Client: The target is Mini-ribonuclease 3 from Eubacteriales.

Target sequence: MAQSVSETTDIAARLTRVYAPEEARRLNPLTLAYIGDAVYSDYIRRYLIARGLQNVNHLTRLAARYVRASAQAAAIRQLLPMLTEPEQDLVRRGRNTKSIPPKHADKMDYRYATGLEALFGYLNLTGDTARERELMGRAIRATEAVWKKPS

Starting minibinder: SSEAEREIAAMRRVLDDLERRARALAADPGATKEEKDRFFEEVDSHVEGFVKMRSRLEAQAARSGDGGLQRYLAEAFLEIAERFIGVFVEVL

Modelled complex:
């Protein structure tokens, strides 16, 4: 038995735990979406800062356009054809959760946004960084494509 | 290989229909969000079918070691995925 794993070392190990795919799939889809919300937001913030934005009020307003439920719903619909079968199943499980959407939120948009976040939560916890970054880049392009659609 | 070609042709016919309906829906000033959401759910179902077909055909091609088939499938699957994306964007 390990005599003295420090409390700090034990906490650090938990923070960096890589989940097996089957372990991650057994997690509650809302738990996956909980992490995925943070993962997705972090990528958007990094993306906007890398584009040269430094004003926090401007960053906040623009980031909100990428991460709000309607934007995430539009993004995930465009990602669906590029997903593997297991990834499709994760999105479906997130969409089918029995969470209560925020007041005034579109119910369908909220369901799809939850599906997107569950997917990113899964990719993050399993450490599939290459796939996470690929799909995040596609999600950003998908969001921006809707804004550039000719009227 | 002939089975793969038939399945891809069937999916292209599905996309022909969806693209026509997407254009009609996008052009309809009376189209409601509910009608668009129903259309999206139908498209999602077809996308699920496509993803299953792709997994199956890719596994078959990998087992055969047929590089020509693998290239054919990669090109067709990219086309089909892009066309599904276009259907969503048209209505969004």
């Amino acid at each position: 038995m390990a005599q003295s794993v420090s409390e700090t070392t034990d906490i650090a190990a938990r923070l960096t735990r890589v989940y097996a795919p089957e372990e991650a799939r057994r997690l509650n889809p809302l738990t996956l979406a909980y992490i995925g919300d943070a993962v997705y937001s972090d990528y958007i913030r990094r993306y906007l800062i890398a584009r040269g934005l430094q004003n926090v009020n401007h960053l906040t307003r623009l980031a909100a356009r990428y991460v709000r439920a309607s934007a995430q719903a539009a993004a995930i619909r465009q990602l669906l054809p590029m997903l593997t079968e297991p990834e499709q199943d994760l999105v479906r499980r997130g969409r089918n959760t029995k969470s209560i959407p925020p007041k005034h939120a579109d119910k369908m948009d909220y369901r799809y946004a939850t599906g997107l976040e569950a997917l990113f939560g899964y990719l993050n916890l399993t450490g599939d960084t290459a796939r996470e970054r690929e799909l995040m880049g596609r999600a950003i392009r998908a969001t921006e494509a809707v804004w550039k659609k000719p009227s | 290989s002939s089975e793969a070609e038939r399945e891809i042709a069937a999916m292209r016919r599905v996309l022909d229909d969806l693209e026509r309906r997407a254009r009609a829906l996008a052009a309809d000033p009376g189209a409601t969000k509910e009608e668009k959401d129903r259309f999206f759910e139908e498209v999602d179902s077809h996308v699920e079918g496509f993803v299953k077909m792709r997994s199956r055909l890719e596994a078959q091609a990998a087992r055969s070691g047929d590089g020509g088939l693998q290239r054919y499938l990669a090109e067709a699957f990219l086309e089909i995925a892009e066309r599904f994306i276009g259907v969503f964007v048209e209505v969004l």

Consultant: All structures and effects on binding here are a prediction model's presumably reasonable guesses, not measurements.

Client: What do the binder mutations K52R and I85E do together?

Consultant: Lys52 in helix 2 rests against target Glu85, and Ile85 in helix 3 against target Gln78 and Pro81. The pair is computed to be strongly unfavorable. Arg52 only grazes its partner, while the new glutamate keeps Gln78 but loses Pro81. A charge may suit that nonpolar ring poorly, though either mutation could be responsible.

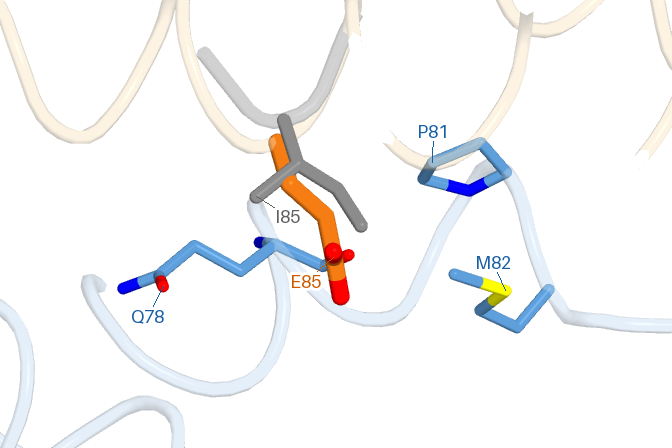
I85E beside target Gln78, Pro81 and Met82, with the old side chain gray, the new one orange and target residues blue. Here and below, any dashes link polar atoms that lie close in one sampled model; the discussion ignores those that don't recur across predictions.

Client: What about F50Y?

Consultant: Binder Phe50 just brushes target Pro81. Adding a hydroxyl is predicted to be harmless but no improvement, so the starting design remains the current lead. Tyrosine stays equally peripheral. Elsewhere, binder Glu48 gains a salt bridge to target Arg95, and binder Ala81 loses target Pro81.

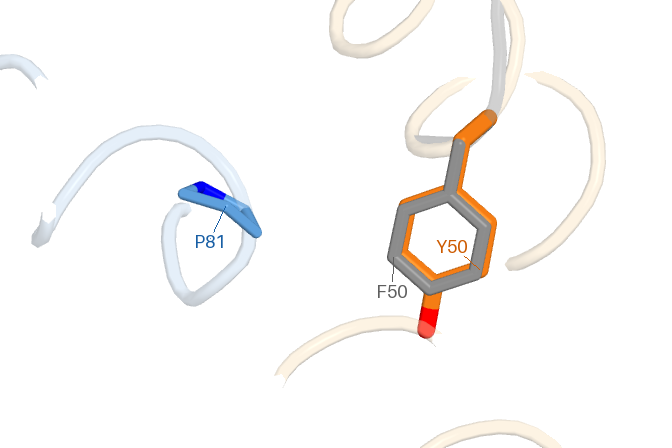
F50Y near target Pro81.

Client: And the same swap in helix 3, F84Y?

Consultant: Phe84 lies against target Pro81. This variant is computed to be neutral and is left behind. Tyrosine keeps the contact, suggesting that either aromatic ring serves.

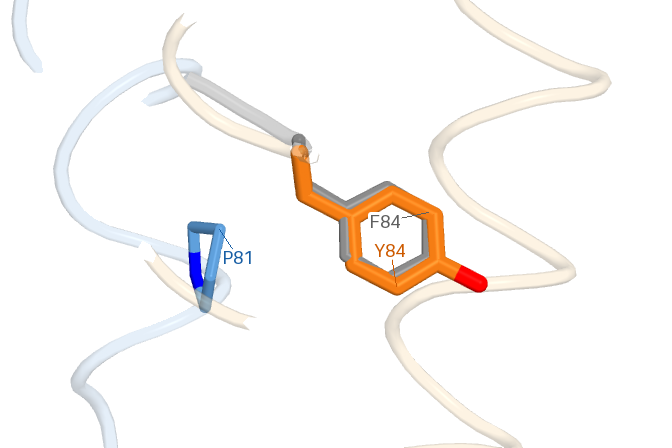
F84Y with target Pro81.

Client: How does K33F fare with F84R?

Consultant: Lys33 in helix 2 forms salt bridges with target Asp106 and Asp109, while Phe84 covers target Pro81. The combination is predicted to be very harmful, and the binder cannot be placed reliably. Removing both charge pairing and aromatic packing is a plausible cause, but their shares are unknown.

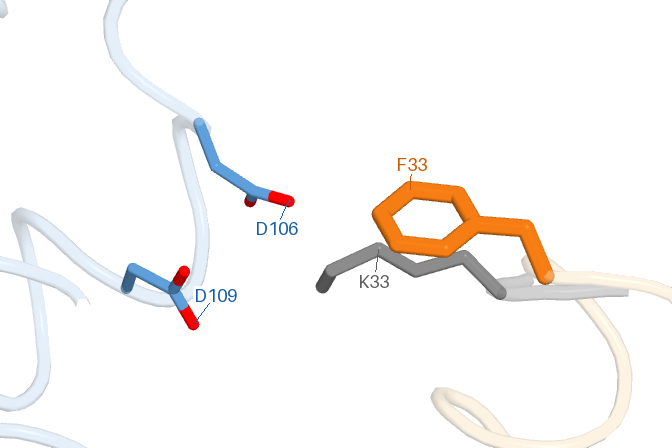
K33F, overlaid on the current lead's pose, with target Asp106 and Asp109.

Client: What happens with E48D and L92W?

Consultant: Glu48 pairs with target Arg92. The binder's terminal Leu92 touches target Ala74 and Val146 and makes a backbone hydrogen bond to Lys149. Little change is predicted, and neither mutation is kept. Asp48 retains the salt bridge, and Trp92 retains the packing without the hydrogen bond. New contacts, including a bridge from binder Asp44 to target Arg77, may compensate.

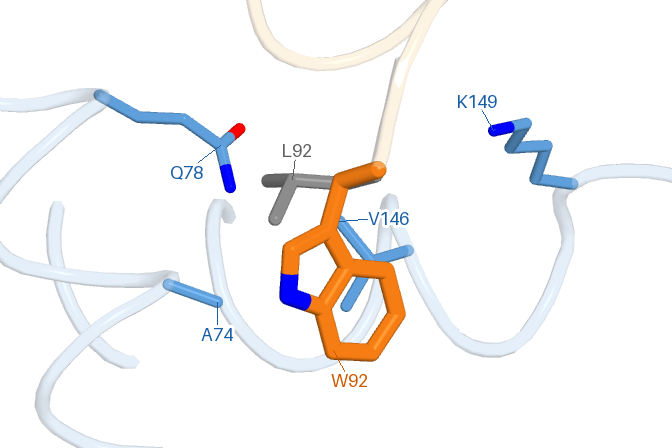
L92W among target Ala74, Gln78, Val146 and Lys149.

Client: And A81Q?

Consultant: Binder Ala81, in helix 3, meets target Pro81. Glutamine is predicted to be harmless, without earning a place. It reaches target Met82 as well, but that extra contact apparently adds little.

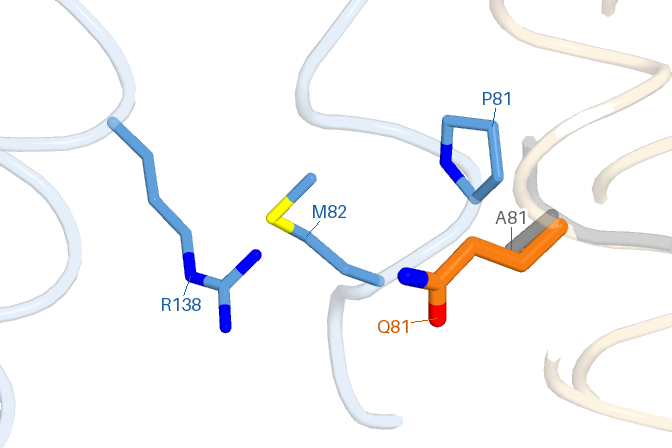
A81Q with target Pro81, Met82 and Arg138.

Client: Suppose E48D comes with R54K?

Consultant: Glu48 bridges to target Arg92, and Arg54 in helix 2 hydrogen-bonds to the backbone of target Pro81 and Leu83. This pairing is computed to be unfavorable. Asp48 holds its bridge, but Lys54 finds no lasting partner. Since E48D is tolerated alongside L92W, suspicion falls on lysine, which lacks arginine's broad array of hydrogen bond donors.

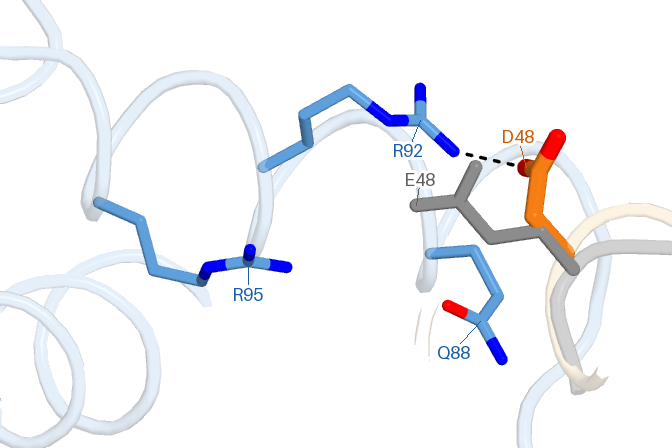
E48D near target Gln88, Arg92 and Arg95.

Client: What about R54K with A81Y?

Consultant: Both original residues meet target Pro81, and Arg54 also bonds to the target's Leu83 backbone. The variant is predicted to be severely harmful, leaving no trustworthy binding arrangement. A bulky tyrosine may compound the loss of arginine's hydrogen bonds by crowding the proline.

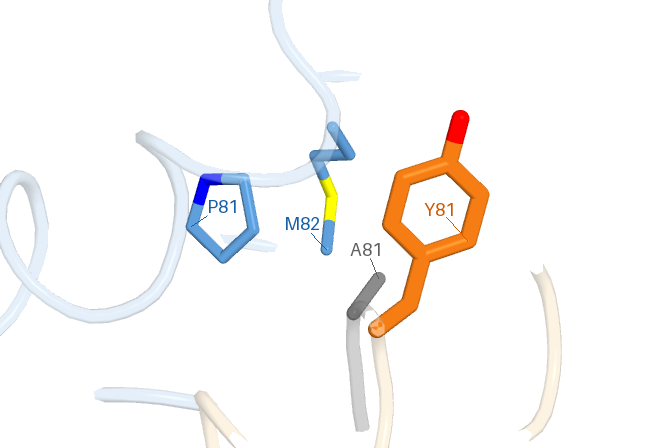
A81Y beside target Pro81 and Met82.

Client: What does K52N do alone?

Consultant: Lys52 leans on target Glu85. Asparagine is computed to be unfavorable here. It still touches that glutamate, so the contacts offer no clear explanation, although losing a positive charge near an acid may matter.

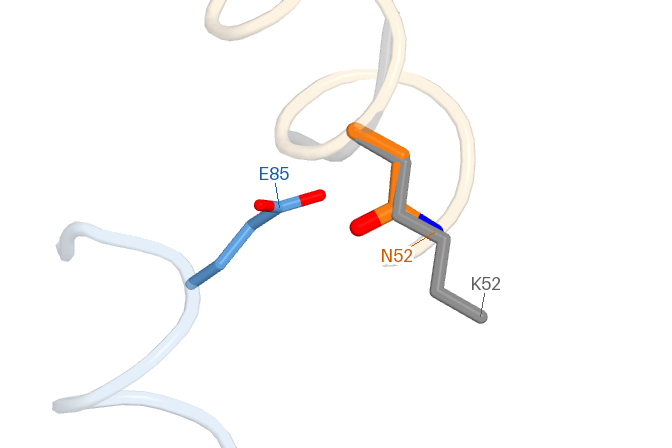
K52N next to target Glu85.

Client: How about A81L?

Consultant: Ala81 offers target Pro81 just a methyl group. The mutation is predicted to be harmful. Leucine touches target Pro81 and Met82, but binder Ile85 loses its hold on the proline. Since glutamine is tolerated, leucine's branching nearer the backbone may be what displaces its neighbor.

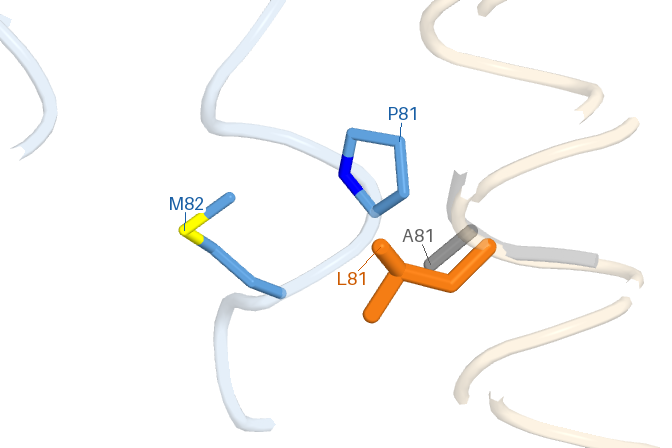
A81L with target Pro81 and Met82.

Client: And D28S?

Consultant: Asp28 sits in a binder loop without any persistent target contact. The computed effect is neutral, and aspartate stays. Serine also finds no partner, probably because the loop lies too far away.

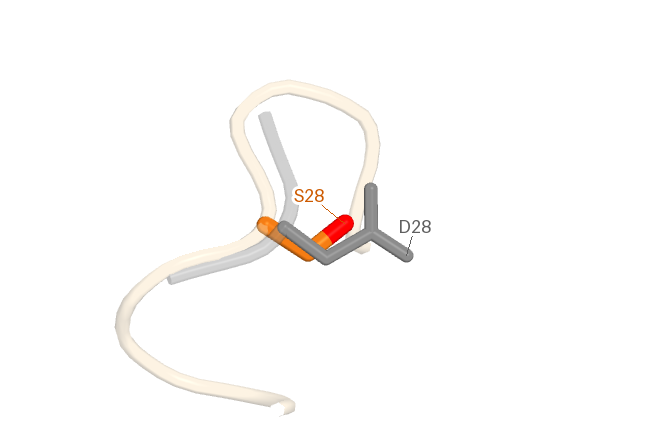
D28S, with no target residue close enough to draw.

Client: What comes of K33Y plus V51A?

Consultant: Lys33 pairs with target Asp106 and Asp109, and Val51 in helix 2 nestles against target Glu85 and Gln88. Together the mutations are computed to be highly unfavorable. No dependable placement emerges, perhaps because salt bridges and packing are removed at once. Neither mutation can be blamed alone.

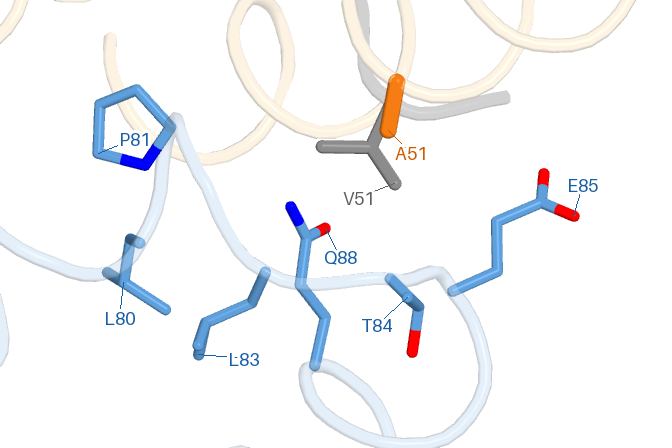
V51A with target residues including Leu80, Glu85 and Gln88.

Client: What does S55K do?

Consultant: Ser55 in helix 2 scarcely reaches target Glu85. Lysine is predicted to be harmful. It forms a salt bridge with that glutamate, but binder Ile85 loses target Pro81, and binder Leu92 loses its hydrogen bond to target Lys149. The new pairing may shift the binder at the expense of distant contacts.

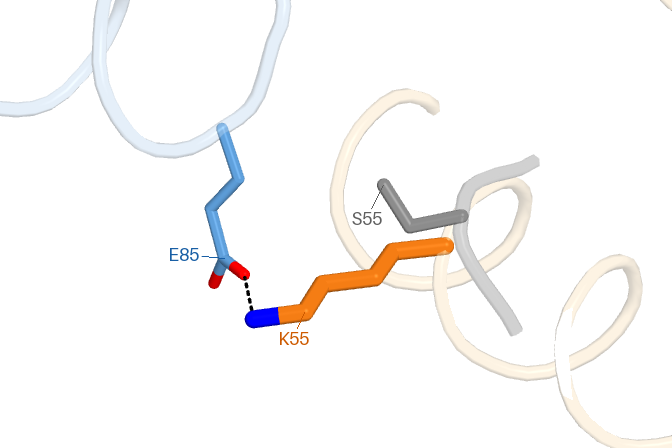
S55K beside target Glu85.

Client: And L92E?

Consultant: Leu92 lies against target Ala74 and Val146, with its backbone bonded to Lys149. This mutation is computed to be favorable, and the variant becomes the current lead. Glu92 preserves those contacts and adds a salt bridge to target Arg77, the likely source of the gain. Binder Asp44 also picks up target Leu80 and a bridge to Arg95, while giving up packing against Tyr112.

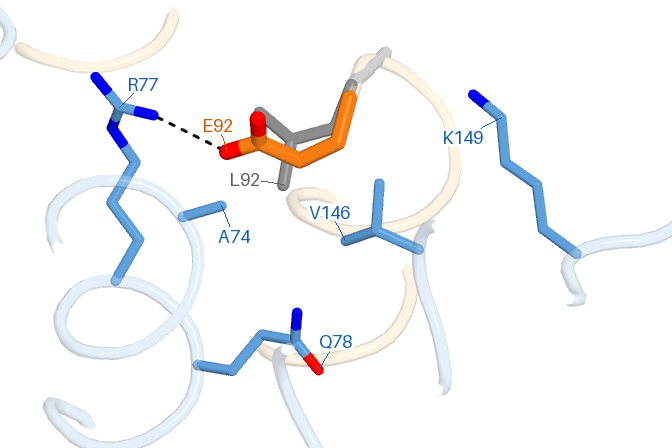
L92E among target Ala74, Arg77, Gln78, Val146 and Lys149.

Client: What do I8L and V89L do on that background?

Consultant: Ile8 in helix 1 has no stable target contact. Val89 in helix 3 touches target Gln78 and Lys149, with a backbone hydrogen bond to the latter. The pair is predicted to be helpful, so both join L92E in the current lead. Leu89 keeps Lys149 and trades Gln78 for target Ala145 and Val146, while Leu8 stays off the interface. Better hydrophobic packing at position 89 is the likelier explanation, though no variant isolates it.

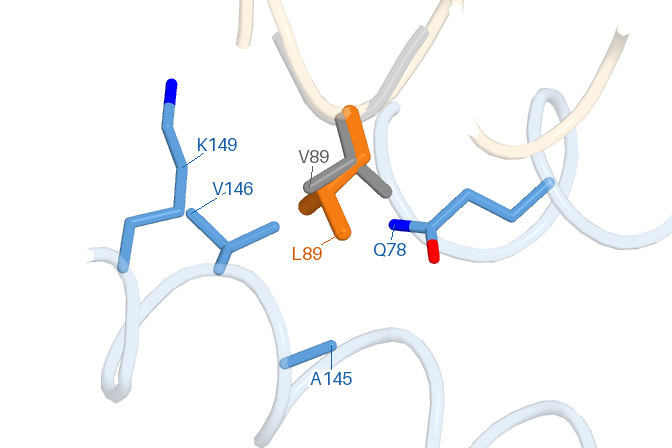
V89L with target Gln78, Ala145, Val146 and Lys149.

Client: How about F40W with E41R?

Consultant: In helix 2, Phe40 rests on target Arg77 and Glu41 on target Met108. The variant is computed to be about level with the current lead and is set aside. Both replacements keep the same partners, so Met108 may care more about their carbon chains than their charge. Added contacts from binder Phe88 to target Pro81 and binder Leu89 to target Gln78 bring no evident benefit.

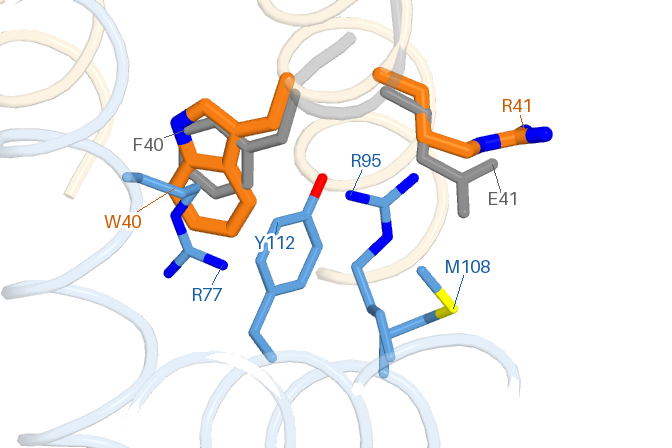
F40W and E41R near target Arg77, Arg95, Met108 and Tyr112.

Client: And I85V with V91A?

Consultant: In the current lead, Ile85 contacts target Gln78, Pro81 and Met82, while Val91 only skims target Lys149. Trimming both is predicted to be harmless, with no gain to carry forward. Val85 loses Met82 but keeps the other two, which may be enough, and Ala91 remains marginal.

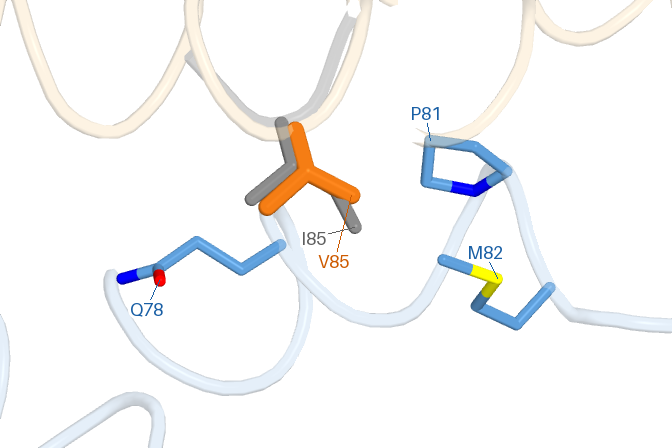
I85V beside target Gln78, Pro81 and Met82.

Client: Which design comes out best overall?

Consultant: The one carrying I8L, V89L and L92E. It is computed to be far more favorable than the start, and its interface is predicted with confidence.

Final sequence: SSEAERELAAMRRVLDDLERRARALAADPGATKEEKDRFFEEVDSHVEGFVKMRSRLEAQAARSGDGGLQRYLAEAFLEIAERFIGVFLEVE

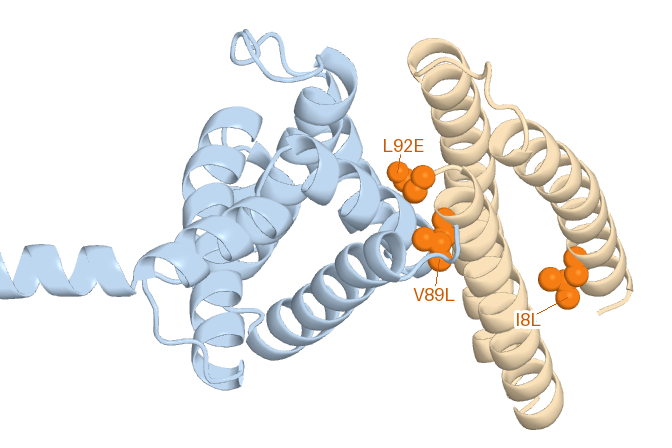
The final complex, with the target pale blue, the binder pale orange and the side chains changed by I8L, V89L and L92E as orange spheres.

Client: What does this target want from a binder?

Consultant: The predictions favor nonpolar cover around target Pro81, supplied by binder Val47, a small Ala81, an aromatic ring at 84, and isoleucine or valine at 85. Arginine at binder position 54 bonds to the target backbone there, while binder Phe40 and Phe88 lie against target Arg77.

They also favor matched charges: binder Lys33 by target Asp106 and Asp109, binder Asp44 by target Arg95, and binder Lys52 near target Glu85. The clearest single gain is glutamate at binder position 92, reaching target Arg77. Leucine at 89 appears to suit target Ala145 and Val146.

The predictions discourage asparagine at binder position 52, lysine at 55 and leucine at 81. Paired mutations also caution against aromatics at 33, alanine at 51, lysine at 54, tyrosine at 81 and charges at 84 or 85. A new contact looks most useful when the existing packing and hydrogen bonds largely survive it.